# Designing a minibinder for a Geobacter STAS/SEC14 domain protein

The target is the STAS/SEC14 domain-containing protein from Geobacter sp. FeAm09.

Target sequence: MTILPHVHDTRSLTVFTAKGELTFDGQMAALRDFYNGTPTADVIWDLRMTSGNRISVVELRKIVVFIKQYADRRPPGRTALVSADNLDFGWGRVVEMYAEIENLPWHIRTFSSMSEATRWING

Starting binder sequence: MFKSLKFFKKFLEKVEKIEEQLENMSPEEQDEAVDEKLDELDRISNEIKEEIRKEASKNSKMSDKEAEEEVSKVDNVTAGMRKEIAGFRKQ

Modelled complex:
């Protein structure tokens, strides 16, 4: 699994591009680097090039609990999850639900295209 | 605003239990259990959706339209979980 960040300095935005199979360890590594560095207010996770998902529902809960620890360190903003496959849309919904359950201070939404996600981030 | 938060929490707890049960099985047991777990998932999904709709009929803070939007989110998760559970089949 490959996750590569690109910071857009004019918009305070980080875009993660994921390739290959999503794994818990790979996702956690990218999140640790992001939150232990200087997190931007806005984030896009571009998952369109992923070939599959090995992250369980329990592991998604662990991810949300992990990022909750950084609620005071990331500026208020938005996280967009972009998935090309409608069946994988459910993964994004689980993240949205856990984010609401844990009362995260930033907004998380799932989109089927980068243009929709970018529009929401900028809107 | 917490329109369906208690129902989403209940839903995800039950989905987590299905996942944990499957993870604790041998591959042969997983393959034999898939159809039963898919049926259980559908029963849980239908129960949660019905609870959301009943709450909307009693709660002036959630319209029927808002309730169906929340139900749609349950349907999205259910579809993804069906794919995950089906993946435990051999071949």
């Amino acid at each position: 699994m490959t996750i590569l960040p690109h910071v857009h300095d004019t918009r305070s935005l980080t875009v993660f591009t994921a390739k290959g199979e999503l794994t818990f360890d790979g996702q956690m590594a990218a999140l640790r680097d992001f939150y232990n560095g200087t997190p931007t207010a806005d984030v896009i996770w571009d998952l369109r090039m992923t070939s599959g998902n090995r992250i369980s529902v329990v592991e998604l809960r662990k991810i949300v609990v992990f990022i909750k620890q950084y609620a005071d360190r990331r500026p208020p903003g938005r996280t967009a999850l972009v998935s090309a496959d409608n069946l994988d849309f459910g993964w994004g919904r689980v993240v949205e639900m856990y984010a609401e359950i844990e009362n995260l201070p930033w907004h998380i939404r799932t989109f089927s295209s980068m243009s929709e996600a970018t529009r929401w981030i900028n809107g | 605003m917490f329109k369906s938060l208690k129902f989403f929490k209940k839903f995800l707890e039950k989905v987590e239990k299905i996942e944990e049960q499957l993870e604790n099985m041998s591959p042969e047991e997983q393959d034999e259990a898939v159809d039963e777990k898919l049926d259980e998932l559908d029963r849980i999904s239908n129960e949660i959706k019905e609870e959301i709709r009943k709450e909307a009929s009693k709660n002036s803070k959630m319209s029927d339209k808002e309730a169906e939007e929340e139900v749609s989110k349950v349907d999205n998760v259910t579809a993804g979980m069906r794919k995950e559970i089906a993946g435990f089949r051999k071949q």

All structures and outcomes here are computed: each verdict comes from scoring a predicted interface, not from an experiment.

## Helix 3 and the surface around target Arg93

Q: Binder Lys73 lies against target Arg93, and binder Val77 against target Arg93, Val94 and Met97. What follows from Lys73 to Ile with Val77 to Ala?

A: Predicted affinity is far lower, so the starting design remains the current lead. The variant cannot be placed reliably on the target, leaving no contacts to explain the drop.

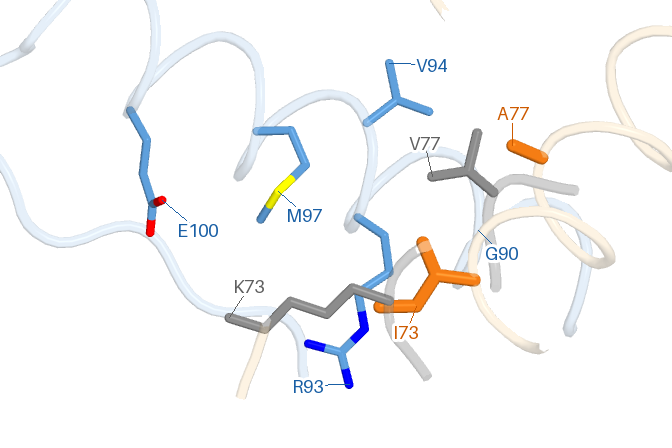
Binder Lys73 to Ile and Val77 to Ala, with old side chains gray, new ones orange, and target residues, including Arg93, Val94 and Met97, blue. The close-ups each come from a single predicted structure, whose polar contacts are dashed; the text counts only contacts that most of the models share.

Q: Binder Asn76 hydrogen-bonds to target Arg93, while binder Ala79 has no steady partner. What about Asn76 to Asp with Ala79 to Ile?

A: This variant is expected to be a stronger binder and becomes the current lead. Asp76 forms a salt bridge with Arg93 and touches target Phe89, while Ile79 reaches target Asn86. Charge pairing, added packing or both may help.

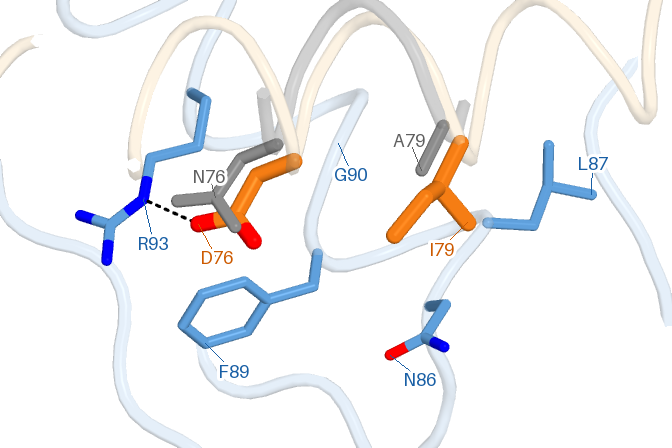
Asn76 to Asp and Ala79 to Ile, with target Asn86, Phe89 and Arg93.

Q: Binder Gly80 only grazes target Asn86 and Leu87. What does Gly80 to Phe do?

A: Predicted affinity is higher, and the mutation is kept. The ring rests on target Gly90, Trp91 and Val94, probably covering nonpolar surface that glycine leaves open. Binder Met81 also gains contact with target Val57, and binder Lys83 a salt bridge with target Asp88.

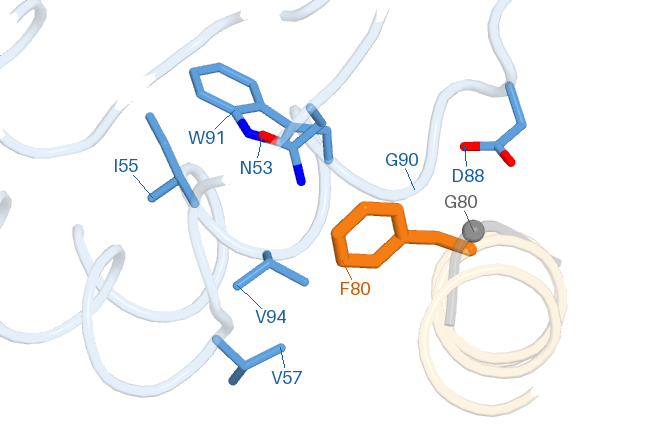
Gly80 to Phe, with target Gly90, Trp91 and Val94.

## Helices 1 and 3 across the target's helical face

Q: Binder Glu16 touches target Val58, forms a salt bridge with target Arg61 and hydrogen-bonds to target Tyr98. How does Glu16 to Leu fare?

A: It is inferior by the score, so Glu16 stays. Leucine contacts target Val57, Val58 and Arg61, but this packing apparently cannot replace the polar bonds.

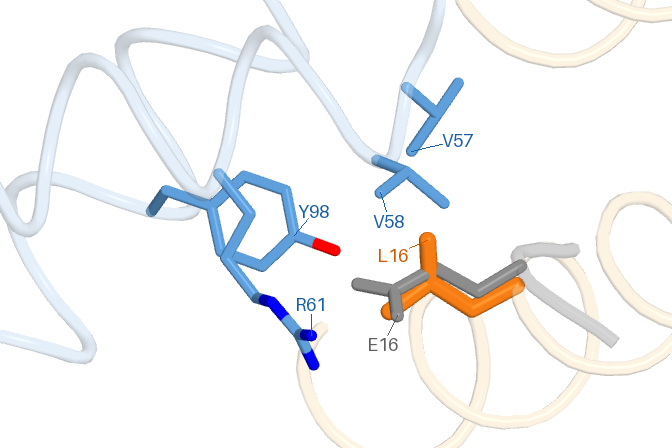
Glu16 to Leu, with target Val57, Val58, Arg61 and Tyr98.

Q: Binder Leu12 sits against target Met97 and Tyr98, a turn from Glu16 and its bonds to target Arg61 and Tyr98. What if both are shortened, Leu12 to Val and Glu16 to Asp?

A: A much weaker binder is expected, and neither is kept. Val12 retains only Tyr98, while Asp16 keeps the salt bridge but loses the hydrogen bond. Reach may matter at either position.

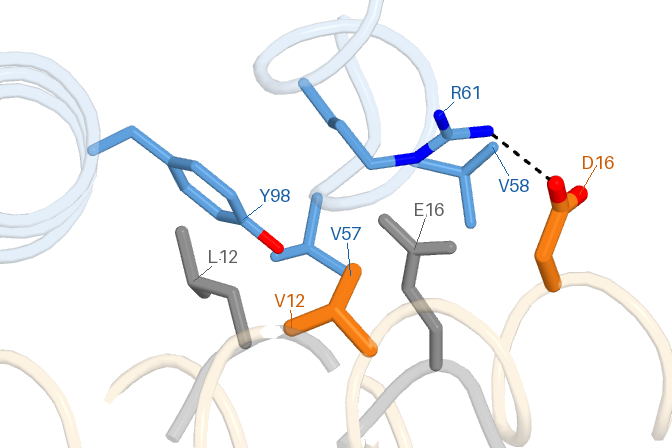
Leu12 to Val and Glu16 to Asp near target Arg61 and Tyr98, with the old binder overlaid on the new pose.

Q: Binder Lys9 touches target Ile101, and binder Asp76 meets target Phe89 and Arg93. What comes of Lys9 to Met with Asp76 to Tyr?

A: Predicted affinity is far lower than the current lead's. Both new residues keep those neighbours, but tyrosine cannot form the salt bridge with Arg93. That loss is a plausible cause, though it is not isolated.

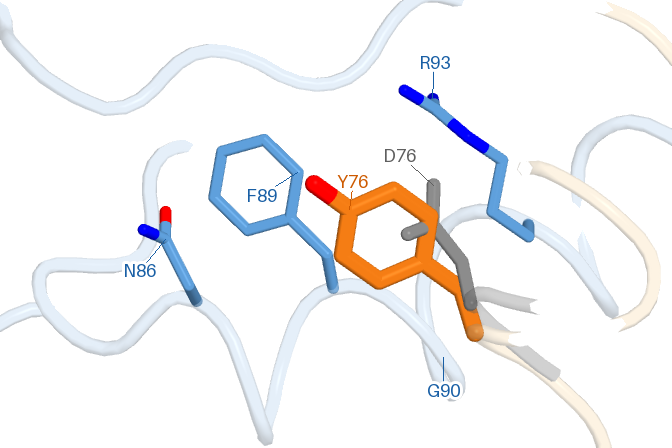
Asp76 to Tyr, with target Phe89 and Arg93.

Q: Binder Glu19 touches target Ser56 and Val57 and hydrogen-bonds to the target backbone at Val57 and Val58. Binder Val77 contacts target Arg93, Val94 and Met97. What about Glu19 to Leu with Val77 to Ala?

A: The pair is inferior by the score and is dropped. Leu19 touches only Val57 and Ala77 only Met97. Thinner packing or the missing hydrogen bonds could be responsible.

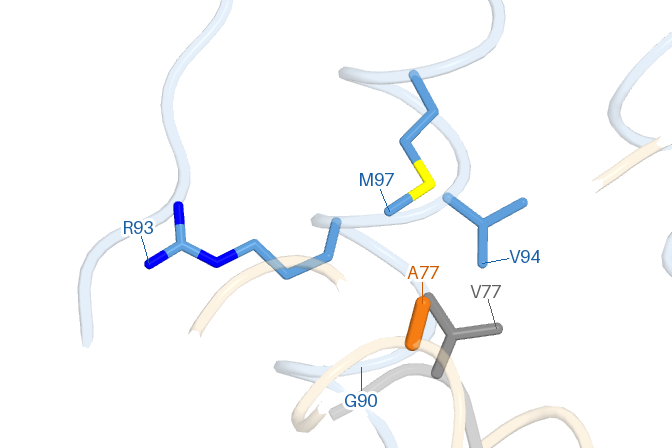
Val77 to Ala, with target Arg93, Val94 and Met97.

## Around target Met97

Q: Phe2, in the binder's N-terminal loop, lies on target Glu96, Met97 and Glu100. What does Phe2 to Arg do?

A: Predicted affinity is about the same, and the current lead keeps Phe2. Arginine finds no steady partner, which suggests that the ring's contacts contribute little.

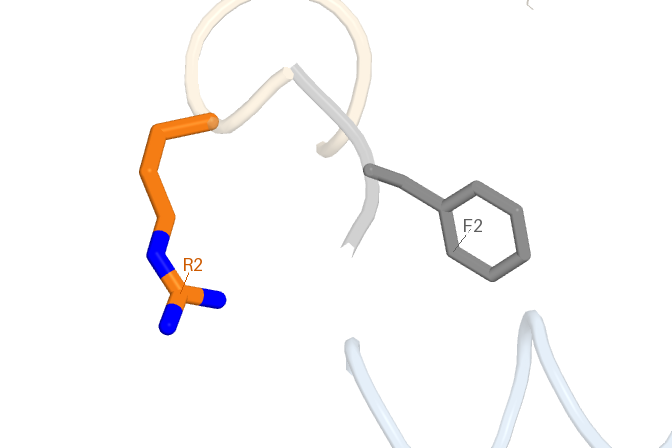
Phe2 to Arg, with the old binder overlaid on the new pose and no target residue near enough to draw.

Q: Binder Asp64 makes no steady target contact, and binder Lys73 leans on target Arg93. How does Asp64 to Lys with Lys73 to Thr compare?

A: Superior by the score, this variant becomes the current lead. Thr73 touches target Met97 as well as Arg93, while Lys64 still has no steady partner. Extra packing and removing a positive charge beside Arg93 may help, but an indirect effect of Lys64 is possible.

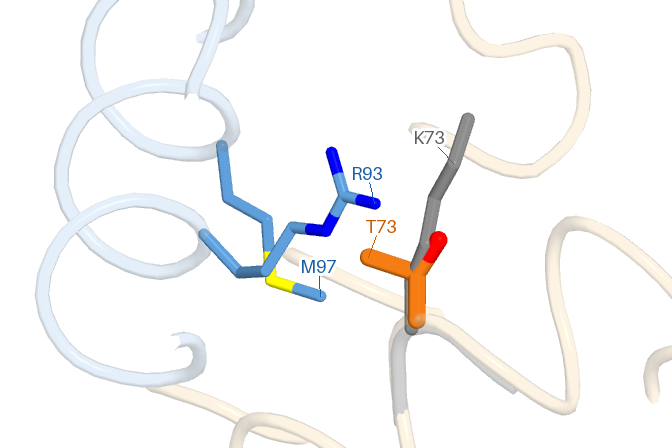
Lys73 to Thr, with target Arg93 and Met97.

## The middle of the interface and the Ser56 edge

Q: Binder Leu12 nestles against target Val94, Met97 and Tyr98, while binder Glu23 just brushes target Ser56. What follows from Leu12 to Pro with Glu23 to Asp?

A: The variant is expected to be a far weaker binder. The pose shifts, putting Pro12 against target Val58, Arg61 and Tyr98, and Asp23 has no lasting contact. Proline probably distorts helix 1, besides removing leucine's fit.

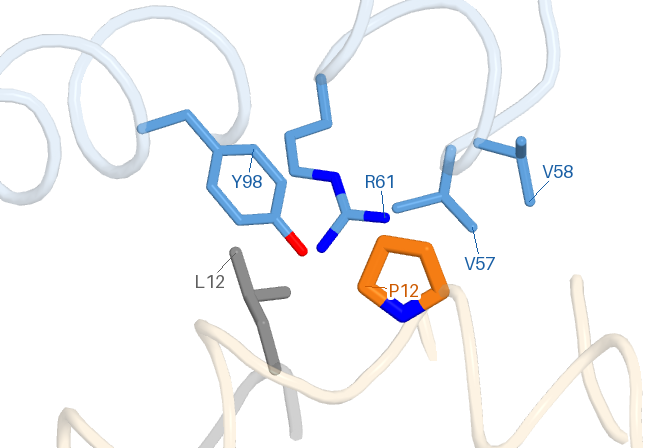
Leu12 to Pro near target Val58, Arg61 and Tyr98, with the old binder overlaid on the new pose.

Q: Binder Glu19 meets target Ser56 and bonds to the target backbone at Val57 and Val58. What does Glu19 to Gln change?

A: The score is essentially level, and Glu19 stays. Glutamine only rests against Val57, so the backbone hydrogen bonds appear dispensable.

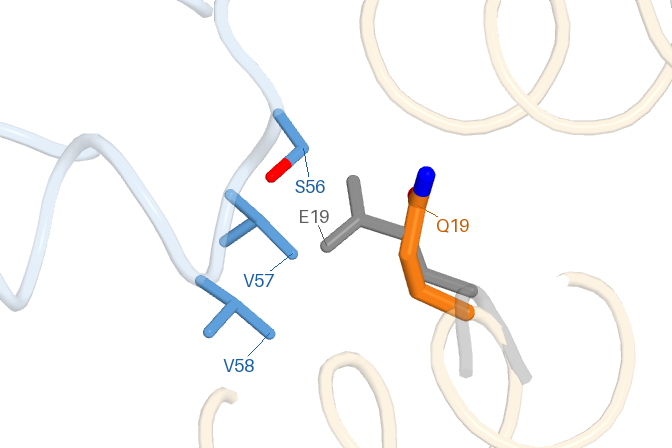
Glu19 to Gln, with target Ser56, Val57 and Val58.

Q: Binder Met1 hardly reaches target Glu100, while binder Phe80 covers target Asp88, Gly90, Trp91 and Val94. What about Met1 to Trp with Phe80 to Gly?

A: Predicted affinity is much lower. Trp1 contacts target Glu100 and His107, but Gly80 holds none of the ring's contacts. Given the earlier gain from Phe80 alone, its removal is the likelier cause.

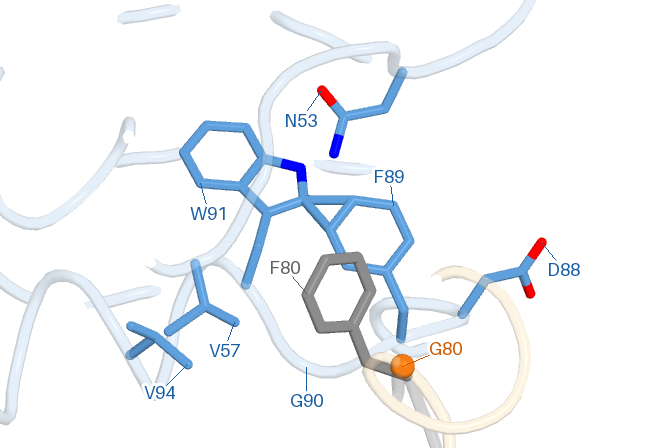
Phe80 to Gly, with target Asp88, Gly90, Trp91 and Val94.

Q: How does Leu12 to Lys fare, where the binder's leucine meets target Val94, Met97 and Tyr98?

A: It is far inferior by the score. Lysine touches target Tyr98 and Ile101 but loses Val94 and Met97. This lone mutation suggests that a charged group suits the nonpolar patch poorly.

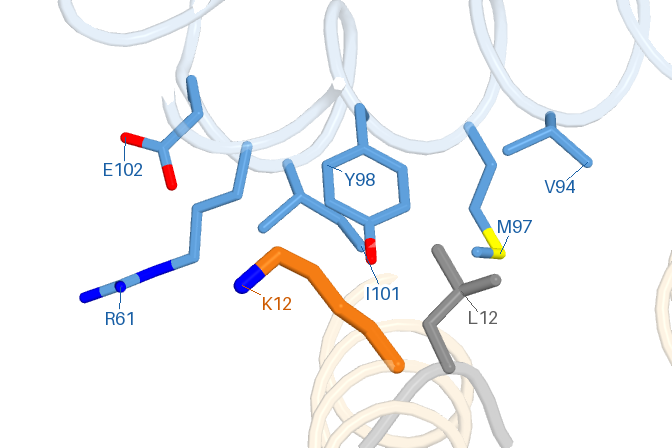
Leu12 to Lys, with target Val94, Met97, Tyr98 and Ile101.

Q: Binder Phe2 touches target Glu96, Met97 and Glu100, with a backbone hydrogen bond to Glu100. Binder Leu12 covers target Val94, Met97 and Tyr98. What comes of Phe2 to His with Leu12 to Tyr?

A: A far weaker binder is expected. It adopts a different pose, with His2 at target Ser56 and Tyr12 on target Phe89, Gly90, Val94 and Met97. Tyrosine may be too bulky for leucine's place, although His2 could contribute.

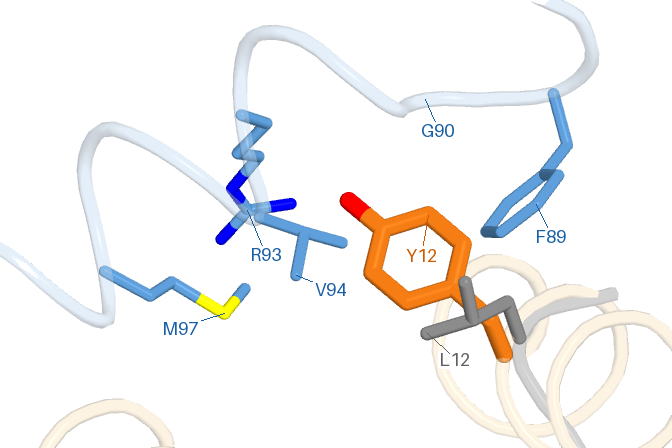
Leu12 to Tyr near target Phe89, Gly90, Val94 and Met97, with the old binder overlaid on the new pose.

## The N-terminal loop and the contact helices

Q: Binder Met1 makes only glancing contact with target Glu100. What does Met1 to Ser do?

A: Predicted affinity hardly moves, and the current lead stands. Serine also just skims Glu100, so this position probably matters little.

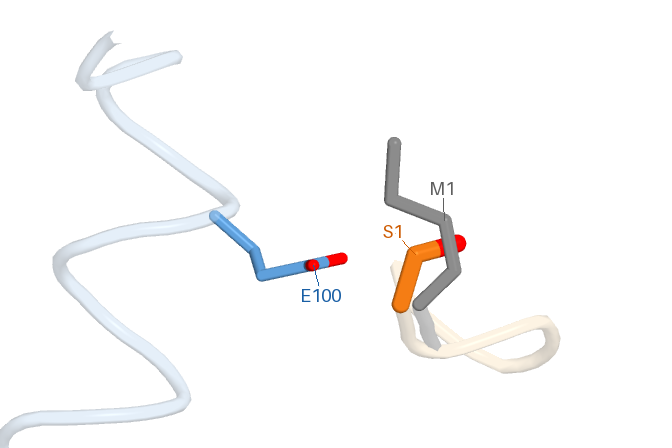
Met1 to Ser, with target Glu100.

Q: Binder Phe2 lies along target Glu96, Met97 and Glu100, and binder Thr73 touches target Arg93 and Met97. What about Phe2 to Asp with Thr73 to Asp?

A: This variant is expected to be a weaker binder. Asp2 has no steady contact, and Asp73 gains a salt bridge with Arg93 but loses Met97. Lost packing, or repulsion between Asp2 and the target's glutamates, may outweigh the new bridge.

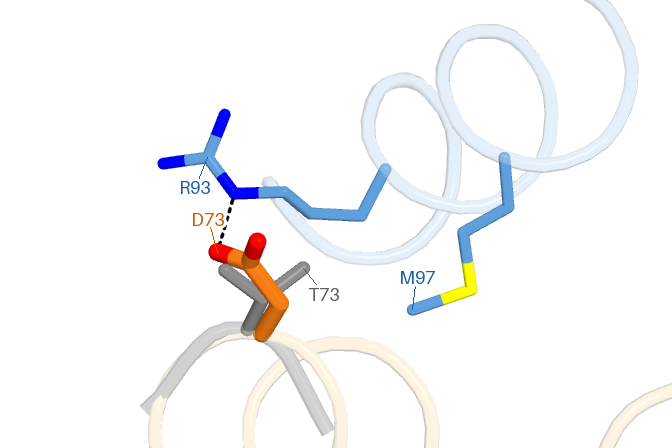
Thr73 to Asp, with target Arg93 and Met97.

Q: Binder Leu12 contacts target Val94, Met97 and Tyr98, and binder Glu16 bonds to target Arg61 and Tyr98. What follows from Leu12 to Phe with Glu16 to Arg?

A: Predicted affinity is far lower. No dependable pose emerges, so crowding by the ring and repulsion from Arg61 are only conjectures.

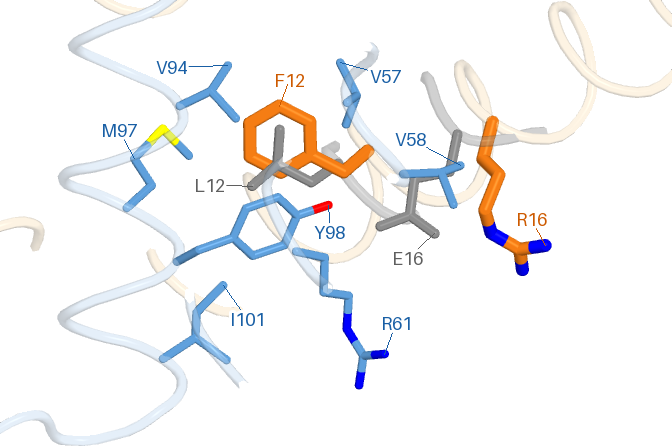
Leu12 to Phe and Glu16 to Arg, with target Arg61, Val94, Met97 and Tyr98.

Q: Binder Leu5 touches target Glu100 and Ile101, and binder Lys9 also meets Ile101. How does Leu5 to Met with Lys9 to Thr compare?

A: By the score, it is inferior to the current lead. Met5 keeps leucine's partners, but Thr9 scarcely reaches Ile101, and binder Phe80 and Lys83 lose their packing against target Asp88. Threonine may be too short, though its effect is not isolated.

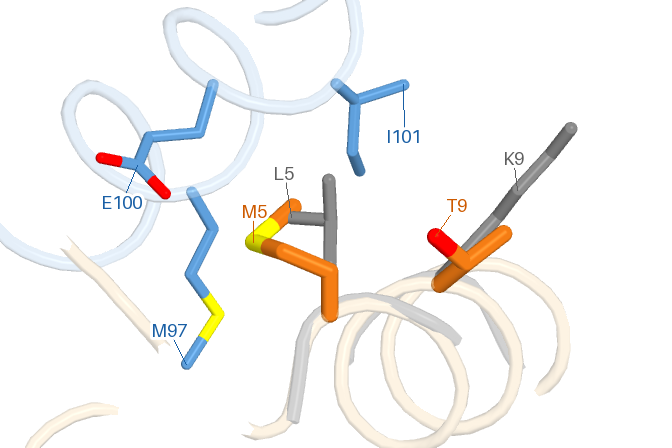
Leu5 to Met and Lys9 to Thr, with target Glu100 and Ile101.

Q: Binder Phe2 contacts target Glu96, Met97 and Glu100, and binder Asp76 pairs with target Arg93. What comes of Phe2 to Asn with Asp76 to Tyr?

A: The variant is expected to be a much weaker binder. Asn2 keeps only Glu100, and Tyr76 leaves Arg93 for target Asn86 and Phe89. Both Tyr76 variants fall sharply, pointing to the lost salt bridge, though each carries a second mutation.

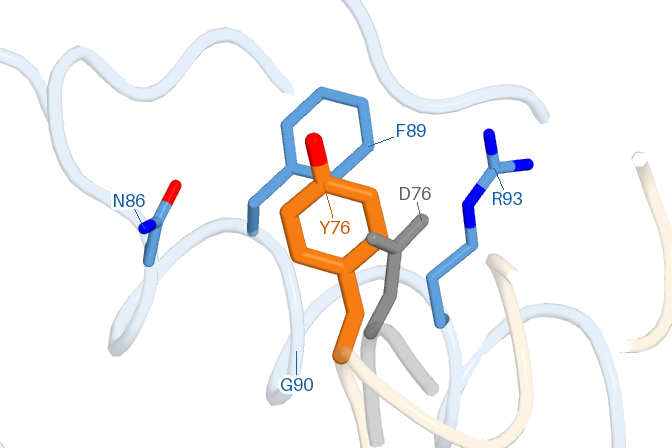
Asp76 to Tyr, with target Asn86, Phe89 and Arg93.

## The whole interface

The best design carries Asp64 to Lys, Lys73 to Thr, Asn76 to Asp, Ala79 to Ile and Gly80 to Phe. Its predicted affinity is far higher than the starting design's, and its interface is modelled with confidence.

Final binder sequence: MFKSLKFFKKFLEKVEKIEEQLENMSPEEQDEAVDEKLDELDRISNEIKEEIRKEASKNSKMSKKEAEEEVSTVDDVTIFMRKEIAGFRKQ

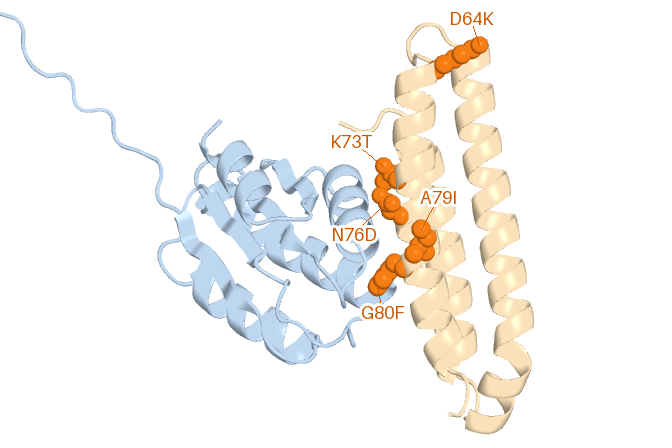
The final complex, with the target pale blue, the binder pale orange and side chains that differ from the start as orange spheres.

The predictions favor a binder that covers the target's nonpolar surface with two helices. The clearest evidence supports leucine at binder position 12, against target Val94, Met97 and Tyr98, and phenylalanine at 80, over target Gly90, Trp91 and Val94. They also favor acids facing the target's arginines: glutamate at 16 for target Arg61 and Tyr98, and probably aspartate at 76 for target Arg93.

Paired mutations give more tentative support to binder Thr73 and Val77 near target Met97, Ile79 near target Asn86, and a long side chain at binder position 9 for target Ile101. Binder positions 1, 2 and 19 each tolerate the single substitution tried.

The predictions argue against charge, proline or a change of size at binder position 12, against removing the ring at 80, and against giving up the acids at 16 and 76.